# Side-chain replacements in a minibinder for a Clostridium O-acetyl-ADP-ribose deacetylase

A phenylalanine, set in a loop directly after an arginine, marked the site examined on O-acetyl-ADP-ribose deacetylase from Clostridium. The binder was a helical protein of 69 residues, and each mutant was made from the best design so far and compared with it. All structures and outcomes reflect how a computational model saw the interface, and none was measured in a laboratory.

Target sequence: MEYLIVNEDITTVKVDVIVNESNGVGYMGGILGKKFKLRGTTQSIQYATRGSVEREAERICKSRRRRKKHLPGCRFGYNPGEIFVTNAGNLEAKYIIHAVTVRLPGMHSNINIVKKLIPKIISKAYELDVNSIAVPLIGIQSGRIPKDEVIMFYKEFFRCVRCVHVVIVDRF

Starting binder sequence: MSSSSSDLEAAAVAIMGYLKEKQIEKAAKIIANMSGKDFAKVLEKLEKKLDKESLEKRLKKLDEYLEKQ

In silico complex, binder last:
Amino acid sequence: MEYLIVNEDITTVKVDVIVNESNGVGYMGGILGKKFKLRGTTQSIQYATRGSVEREAERICKSRRRRKKHLPGCRFGYNPGEIFVTNAGNLEAKYIIHAVTVRLPGMHSNINIVKKLIPKIISKAYELDVNSIAVPLIGIQSGRIPKDEVIMFYKEFFRCVRCVHVVIVDRF
Amino acid sequence: MSSSSSDLEAAAVAIMGYLKEKQIEKAAKIIANMSGKDFAKVLEKLEKKLDKESLEKRLKKLDEYLEKQ
């Protein structure tokens, strides 16, 4: 089963699931991101959905914080290496899987976090019983990971993926 | 939960002071009471007060502390 690599805005890719590179609190750009199409995966989603996905993401992250604040690392919501799922708003996709690379906006990630996220993303896609998923190059900005290193890891991992069609979105 | 620009400036100064003095727990306490939106604004203010490398080092130590909490 092959994967595809495309250079398109992730919000225009025709798939059942879109993956977002997220922080642990669900912030996606606020009012400015609703008004202006800013660069990046999260920003494209925020602009296209006019903040509806951000509202659900923030609600879910607040709920996690409230339930789990006594656990290690959970004072703000989700930890790096965790995922959560929202609606996809007005997009054709059924779900957005938010892959948490950083605890708070502007913090930095690393390749080890990306390597933890990708298996969880695929496992969640199986759980959601979807046929296709669009995955951006996670960690290029947040972890300053060389693009070729991320692509090489994706190619190695996705070669073994069955039952879900993967579209790798190579766009900044 | 939105804060005024004056409140965010005061928070940025306090967080910077605690990070410089390696009082990570006190910085984390202030941040724990912020929305993600407010923290993004505070981070912009911190970027004006510290060079990028210094800020990255301090944020990394903060993140390591939070991971263990």
């Amino acid at each position: 089963m092959e994967y595809l690599i495309v250079n398109e805005d992730i919000t225009t890719v025709k798939v059942d699931v879109i993956v977002n590179e997220s922080n642990g609190v669900g912030y996606m750009g606020g009012i400015l991101g609703k008004k202006f199409k800013l660069r990046g995966t999260t920003q494209s989603i925020q602009y296209a959905t006019r903040g509806s996905v951000e509202r659900e993401a923030e609600r879910i992250c607040k709920s996690r914080r409230r339930r789990k604040k006594h656990l290690p690392g959970c004072r703000f919501g989700y930890n790096p290496g965790e995922i959560f799922v929202t609606n996809a708003g007005n997009l054709e996709a059924k779900y957005i899987i938010h892959a948490v690379t950083v605890r708070l906006p502007g913090m930095h990630s690393n390749i080890n976090i990306v390597k933890k996220l990708i298996p969880k993303i695929i496992s969640k896609a199986y759980e959601l019983d979807v046929n296709s998923i669009a995955v951006p190059l996670i960690g290029i900005q947040s972890g300053r990971i060389p693009k070729d290193e991320v692509i090489m890891f994706y190619k190695e991992f996705f070669r073994c993926v069955r039952c879900v069609h993967v579209v790798i979105v190579d766009r900044f | 939960m939105s804060s005024s620009s004056s409140d965010l400036e005061a928070a940025a100064v306090a967080i910077m002071g605690y990070l410089k003095e390696k009082q990570i727990e006190k910085a984390a306490k202030i941040i724990a009471n912020m929305s993600g939106k407010d923290f993004a604004k505070v981070l912009e203010k911190l970027e004006k007060k510290l060079d990028k490398e210094s800020l990255e080092k301090r944020l990394k130590k903060l993140d390591e502390y939070l991971e263990k909490q």

## The binder's helices and tail

The starting design had no reliable predicted position on the target. The first mutant, Leu62→Ile in binder helix 4, came out level with it in the prediction. Ile62 only grazed target Met107, and the replacement was not kept.

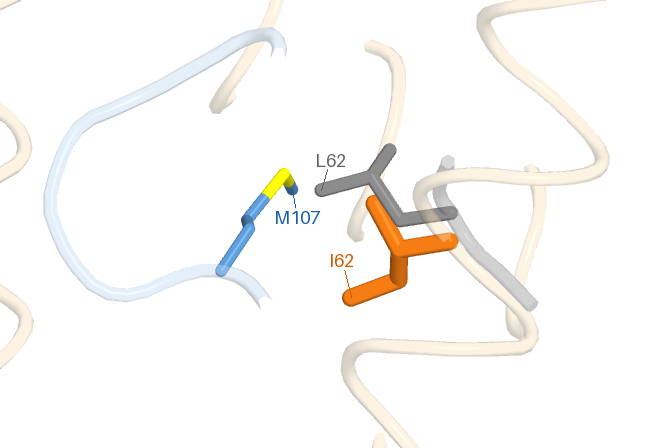
Leu62→Ile is shown near target Met107, with the old side chain in gray, the new one in orange and target residues in blue. Dashes in these pictures mark polar contacts in a single prediction; a bond that most other predictions lack is treated as absent in the text.

Ile31→Phe in helix 2, combined with Leu59→His in helix 4, had a negative predicted effect. The binder's placement remained uncertain, so contacts could not explain the result, and the pair was discarded.

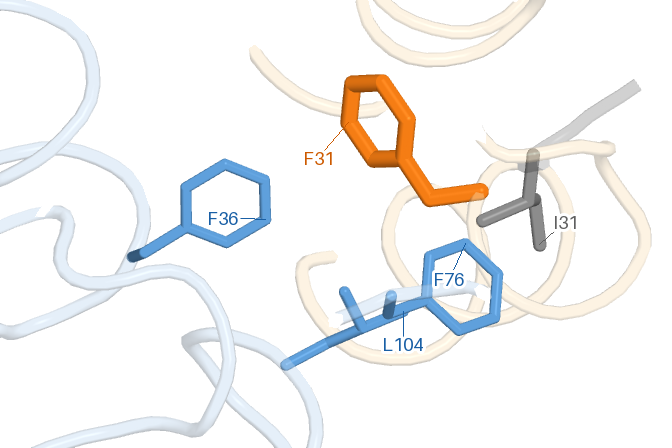
Ile31→Phe is shown with target Phe36, Phe76 and Leu104.

Leu62→Val made no appreciable difference to the prediction. Like isoleucine, this smaller branched side chain left the binder without a dependable placement, and Leu62 stayed.

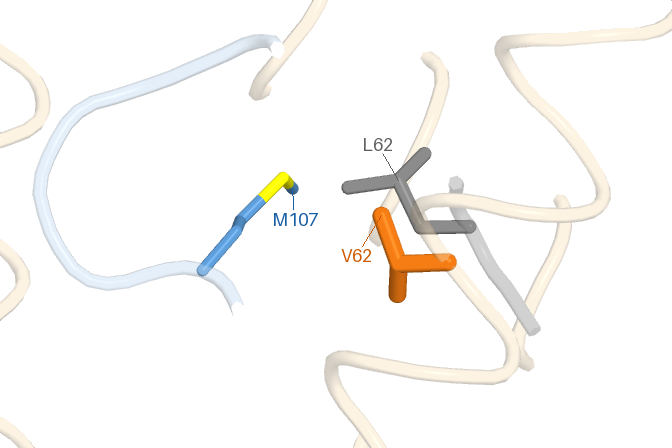
Leu62→Val is shown near target Met107.

A mutant carrying Ala32→Gln in helix 2, Asp63→Ile in helix 4 and Gln69→Thr in the tail came out behind in the prediction. There was still no settled interface from which to read a cause, and none of the three was retained.

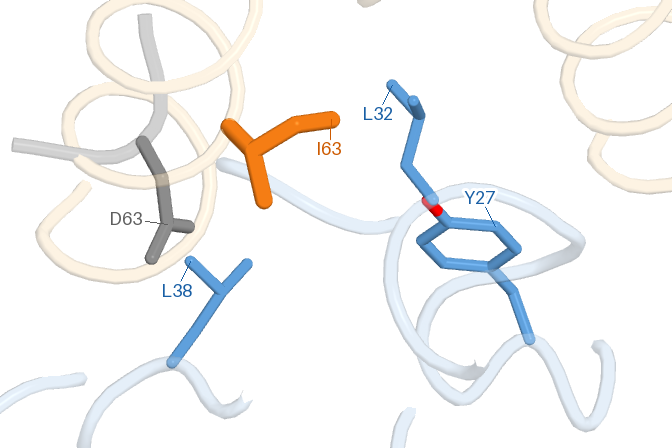
Asp63→Ile is shown with target Tyr27, Leu32 and Leu38, with the old binder laid onto the new pose.

For Lys52→Tyr, Asp63→Tyr and Leu66→His together, the predicted effect was negative. These put rings along helix 4 and removed two charges, but the docking stayed unresolved and no single replacement could be blamed. The starting design remained the best so far.

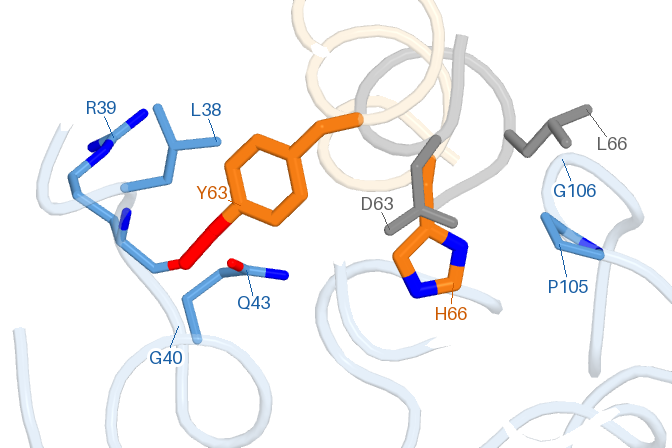
Asp63→Tyr and Leu66→His are shown near target Leu38, Arg39, Pro105 and Gly106, with the old binder superimposed on the new pose.

Leu43→His in helix 3 came out ahead in the prediction and became the best design so far. The binder now had a defined position, in which His43 lay against target Gly106 and hydrogen-bonded to its backbone. Glycine leaves the main chain accessible, and histidine can both rest against it and bond to it. That directional contact, impossible for a leucine side chain, may have helped fix the binder in place.

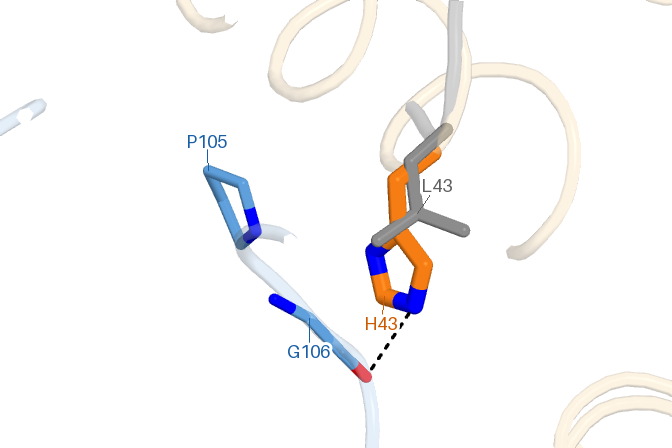
Leu43→His is shown with target Pro105 and Gly106.

## Around target Phe76 and its neighbors

Ile31→Val with Glu56→Leu left the prediction about even and was not adopted. Val31 packed against target Phe76 as isoleucine had. In helix 4, Leu56 kept the contact with target His108 but could only rest against Arg144, where glutamate had made a salt bridge. Binder Glu53 took up that pairing, which may have compensated. Binder Ala32 also lost its contacts with target Arg65 and Phe76, and Leu66 moved off target Arg103.

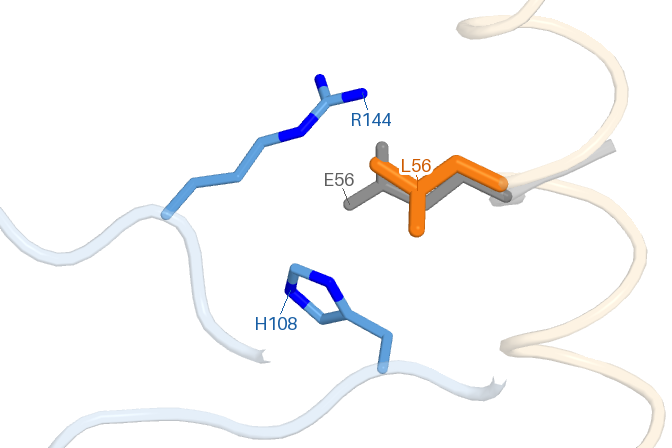
Glu56→Leu is shown with target His108 and Arg144.

The predicted effect of Ile31→Leu was positive, and it was carried forward. Both isomers packed against target Phe76, but leucine branches farther from the backbone and generally suits a helix better. Binder Glu25 gained a salt bridge with target Arg75, while Ala40 left target Pro105. This suggested a small shift that seated helix 2 better against the Arg75–Phe76 loop.

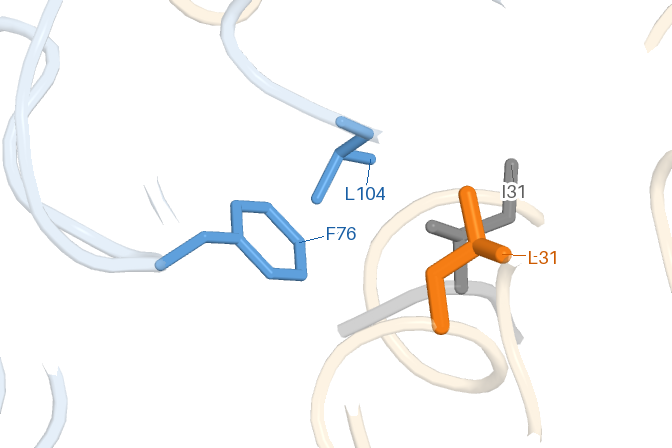
Ile31→Leu is shown with target Phe76 and Leu104.

Leu66→Ile, near the end of helix 4, came out behind in the prediction and was set aside. Ile66 still packed against target Phe76 and Arg103 but lacked the main-chain hydrogen bond that Leu66 had made with Gly73. The binder's Glu25 also lost its bridge to Arg75, and Ala40 returned to Pro105. These lost polar contacts may have mattered in this background.

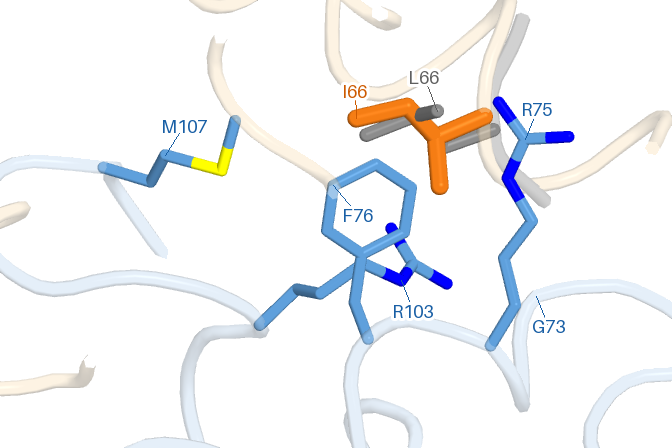
Leu66→Ile is shown with target Gly73, Arg75, Phe76, Arg103 and Met107.

Lys68→Leu also had a negative predicted effect, so lysine stayed. Either side chain merely brushed target Pro72, leaving the new hydrophobic group little to pack against. The differences lay elsewhere: binder Glu25 parted from Arg75, Ala32 from Phe76 and Leu66 from the Gly73 backbone, while Ala40 again met Pro105. The cost therefore appeared indirect.

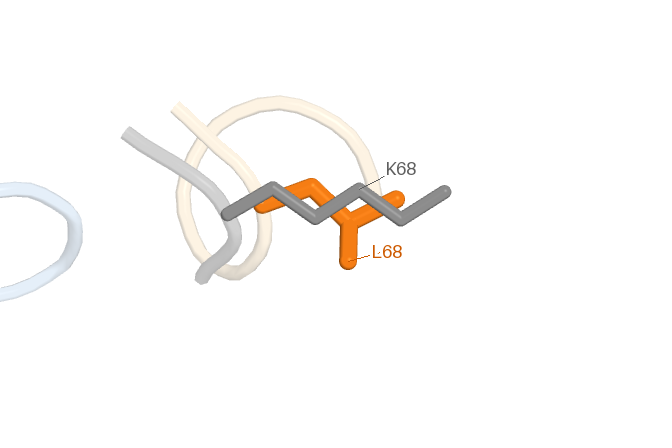
Lys68→Leu is shown with no target residue close enough to be drawn.

## The region of target Arg65, Gly73 and Arg75

With Ala32→Glu in helix 2, the mutant came out ahead in the prediction and became the best design so far. Glu32 preserved alanine's backbone hydrogen bond to target Arg65 and its packing against Phe76, and added a salt bridge with Arg75. Glutamate probably suited the spot because its hydrocarbon stem could lie by the ring while its carboxylate reached the arginine.

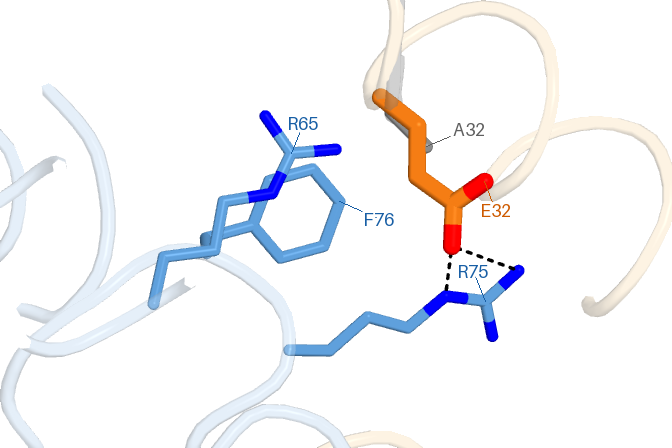
Ala32→Glu is shown with target Arg65, Arg75 and Phe76.

Leu66→Ile, repeated on this new background, came out far behind in the prediction and was not kept. This time Ile66 held the main-chain bond to target Gly73 and the packing against Phe76 and Arg103, and even added packing against Gly73. The contacts did not explain so large a drop.

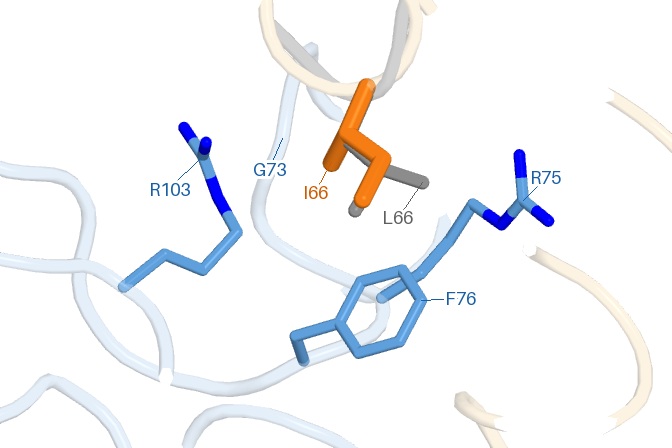
Leu66→Ile is shown with target Gly73, Arg75, Phe76 and Arg103.

Lys29→Asn in helix 2 and Glu67→Ala in helix 4 together had a positive predicted effect, and both were retained. Lys29 had hardly touched target Arg75, whereas Asn29 hydrogen-bonded to it. Replacing a like charge with a neutral acceptor plausibly favored that approach. Position 67 stayed at the fringe of target Pro72, Gly73 and Arg103. Binder Glu32 gained a salt bridge with Arg65, and Gln69 a main-chain bond with Gly73. The shares of the two replacements could not be separated.

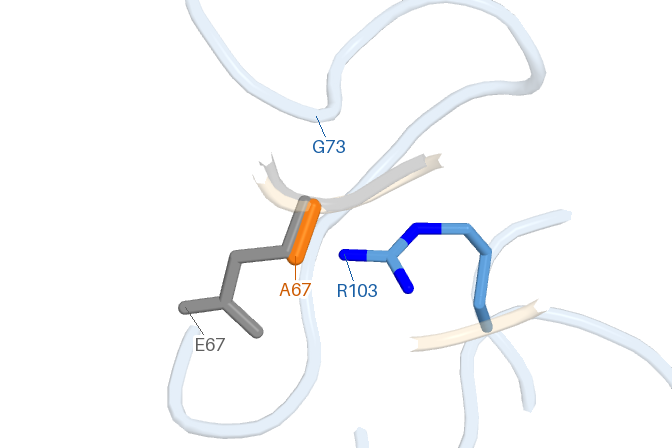
Glu67→Ala is shown with target Gly73 and Arg103.

Leu31→Val put the mutant behind in the prediction, and leucine was kept. Valine still reached target Phe76, but binder Glu25 and Asn29 both lost hold of Arg75, and the Glu32 backbone lost its bond to Arg65. Ala40 moved back onto Pro105. As in the comparison with isoleucine, leucine seemed to position helix 2 better for its polar contacts.

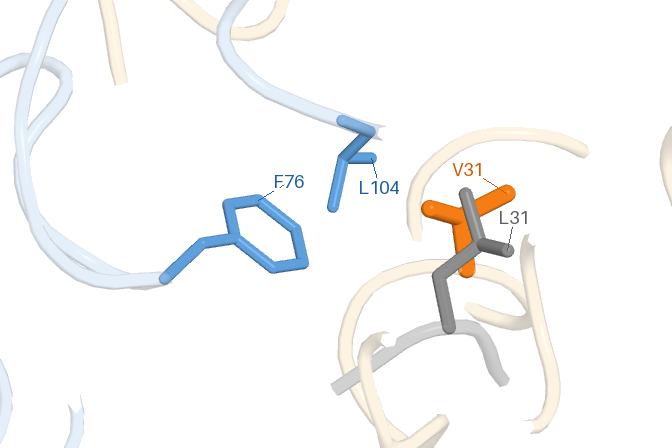
Leu31→Val is shown with target Phe76 and Leu104.

Met16→Lys in helix 1, Lys37→Glu in helix 3 and Leu66→Ile jointly came out ahead in the prediction, and all three went forward. Position 16 had no lasting target contact in either form, and Glu37 packed against target Tyr27 as lysine had. Ile66 kept leucine's contacts and added packing against target Gly73 and Arg75. Binder Glu32 gained packing against Arg65, while Gln69 lost its bond to Gly73. Since Ile66 alone had twice been unfavorable, the gain may have come from its companions or the altered background, but no mutant isolated the cause.

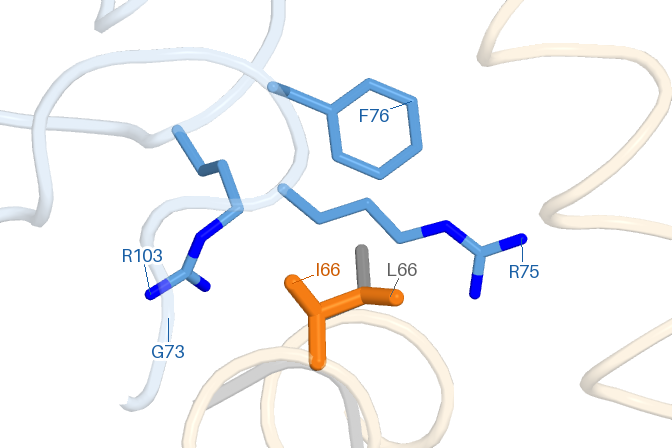
Leu66→Ile is shown beside target Gly73, Arg75, Phe76 and Arg103.

## From target Pro105 to Phe76

The predicted effect of the reversion His43→Leu was negative, so histidine remained. Leucine made no hydrogen bond to target Gly106 and only skimmed it and Pro105. Binder Phe39 also came away from target Val25 and Phe76, and Ile66 from Arg75. This supported the inference that His43 anchored helix 3 and thereby steadied other contacts.

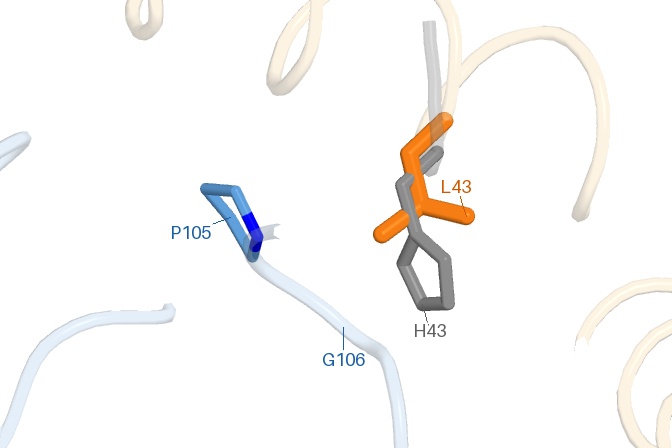
His43→Leu is shown with target Pro105 and Gly106.

Phe39→Leu in helix 3 came out ahead in the prediction and was adopted. Phenylalanine had packed against target Val25, Phe76, Leu104 and Pro105. Leucine kept only Val25 and Pro105, and binder Ile66 lost its packing against Arg75. The smaller side chain may have fitted this hydrophobic patch with less crowding, although the contacts themselves revealed no gain.

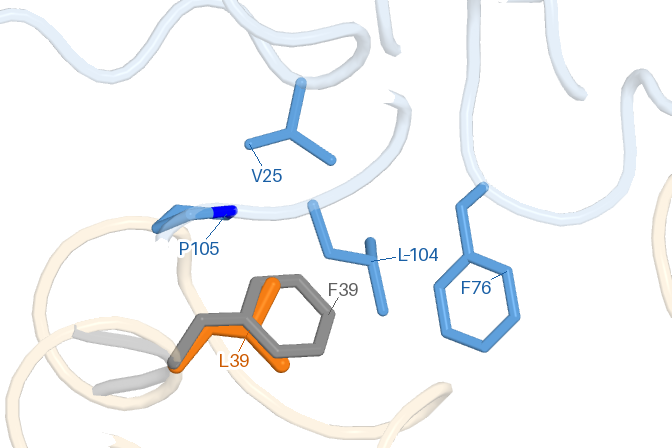
Phe39→Leu is shown with target Val25, Phe76, Leu104 and Pro105.

Ala28→Leu in helix 2 had a neutral predicted effect, and alanine stayed. Leucine packed against target Arg75 and Phe76, which alanine had scarcely reached, and binder Asp63 gained packing against Arg103. However, Glu32 stopped packing against Arg75 and Leu62 left Met107. The added bulk seemed to trade some contacts for others.

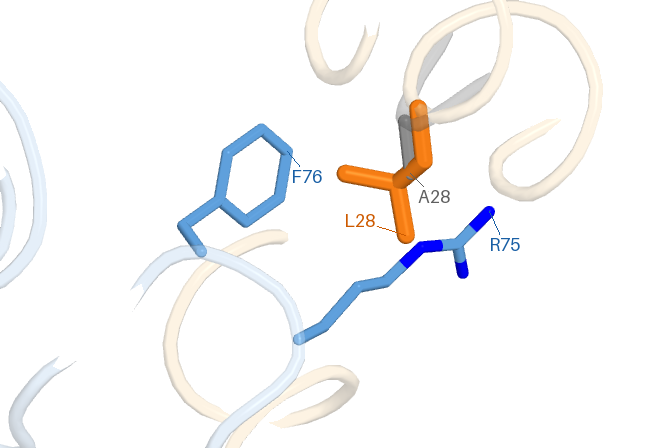
Ala28→Leu is shown with target Arg75 and Phe76.

## The complete interface

The best design overall was the mutant that introduced Leu39. It came out far ahead of the start in the prediction and had a confidently modelled interface. It carried Met16→Lys, Lys29→Asn, Ile31→Leu, Ala32→Glu, Lys37→Glu, Phe39→Leu, Leu43→His, Leu66→Ile and Glu67→Ala.

Final binder sequence: MSSSSSDLEAAAVAIKGYLKEKQIEKAANILENMSGEDLAKVHEKLEKKLDKESLEKRLKKLDEYIAKQ

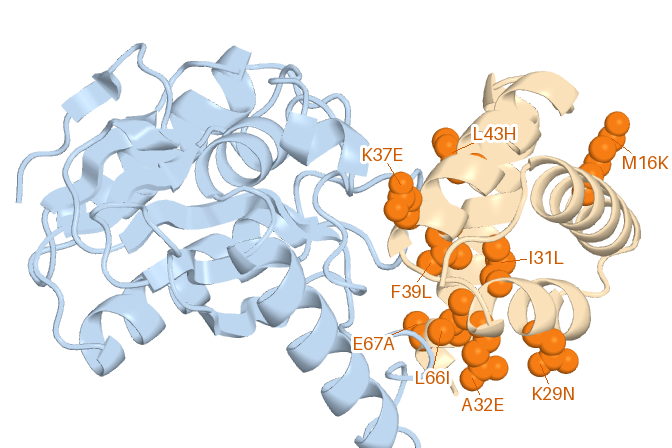
The final complex is shown with the target in pale blue, the binder in pale orange and the side chains that differ from the start as orange spheres.

## What the target wanted from a binder

The predictions favored hydrophobic packing around target Phe76, bordered by polar partners for the nearby arginines. Leucine was preferred to isoleucine or valine at binder position 31, against the ring. Glutamate at 32 paired with target Arg65 and Arg75, and Glu25, Asn29 and Gln69 offered Arg75 further acidic or hydrogen-bonding groups.

On helix 3, the predictions favored histidine at 43, bonded to the target's Gly106 backbone, a preference seen in both directions. Leucine was preferred to phenylalanine at 39, against target Val25 and Pro105, while binder Glu37 and Ala40 rested on Tyr27.

On helix 4, the final model paired binder Glu56 with target Arg144 and Asp63 with Arg103, and placed Leu62 against Met107, though these residues were not shown to be essential. Position 66 held an aliphatic side chain against Phe76 and Arg103, with isoleucine favorable only in combination. Binder Lys52 remained close to the like charge of Arg144, and its replacement was never tested alone.

The predictions argued against leucine at 43 or at the peripheral position 68, and gave no reward for extra bulk at 28. Above all, they favored side chains that packed without pulling helix 2 away from its polar contacts with target Arg65 and Arg75.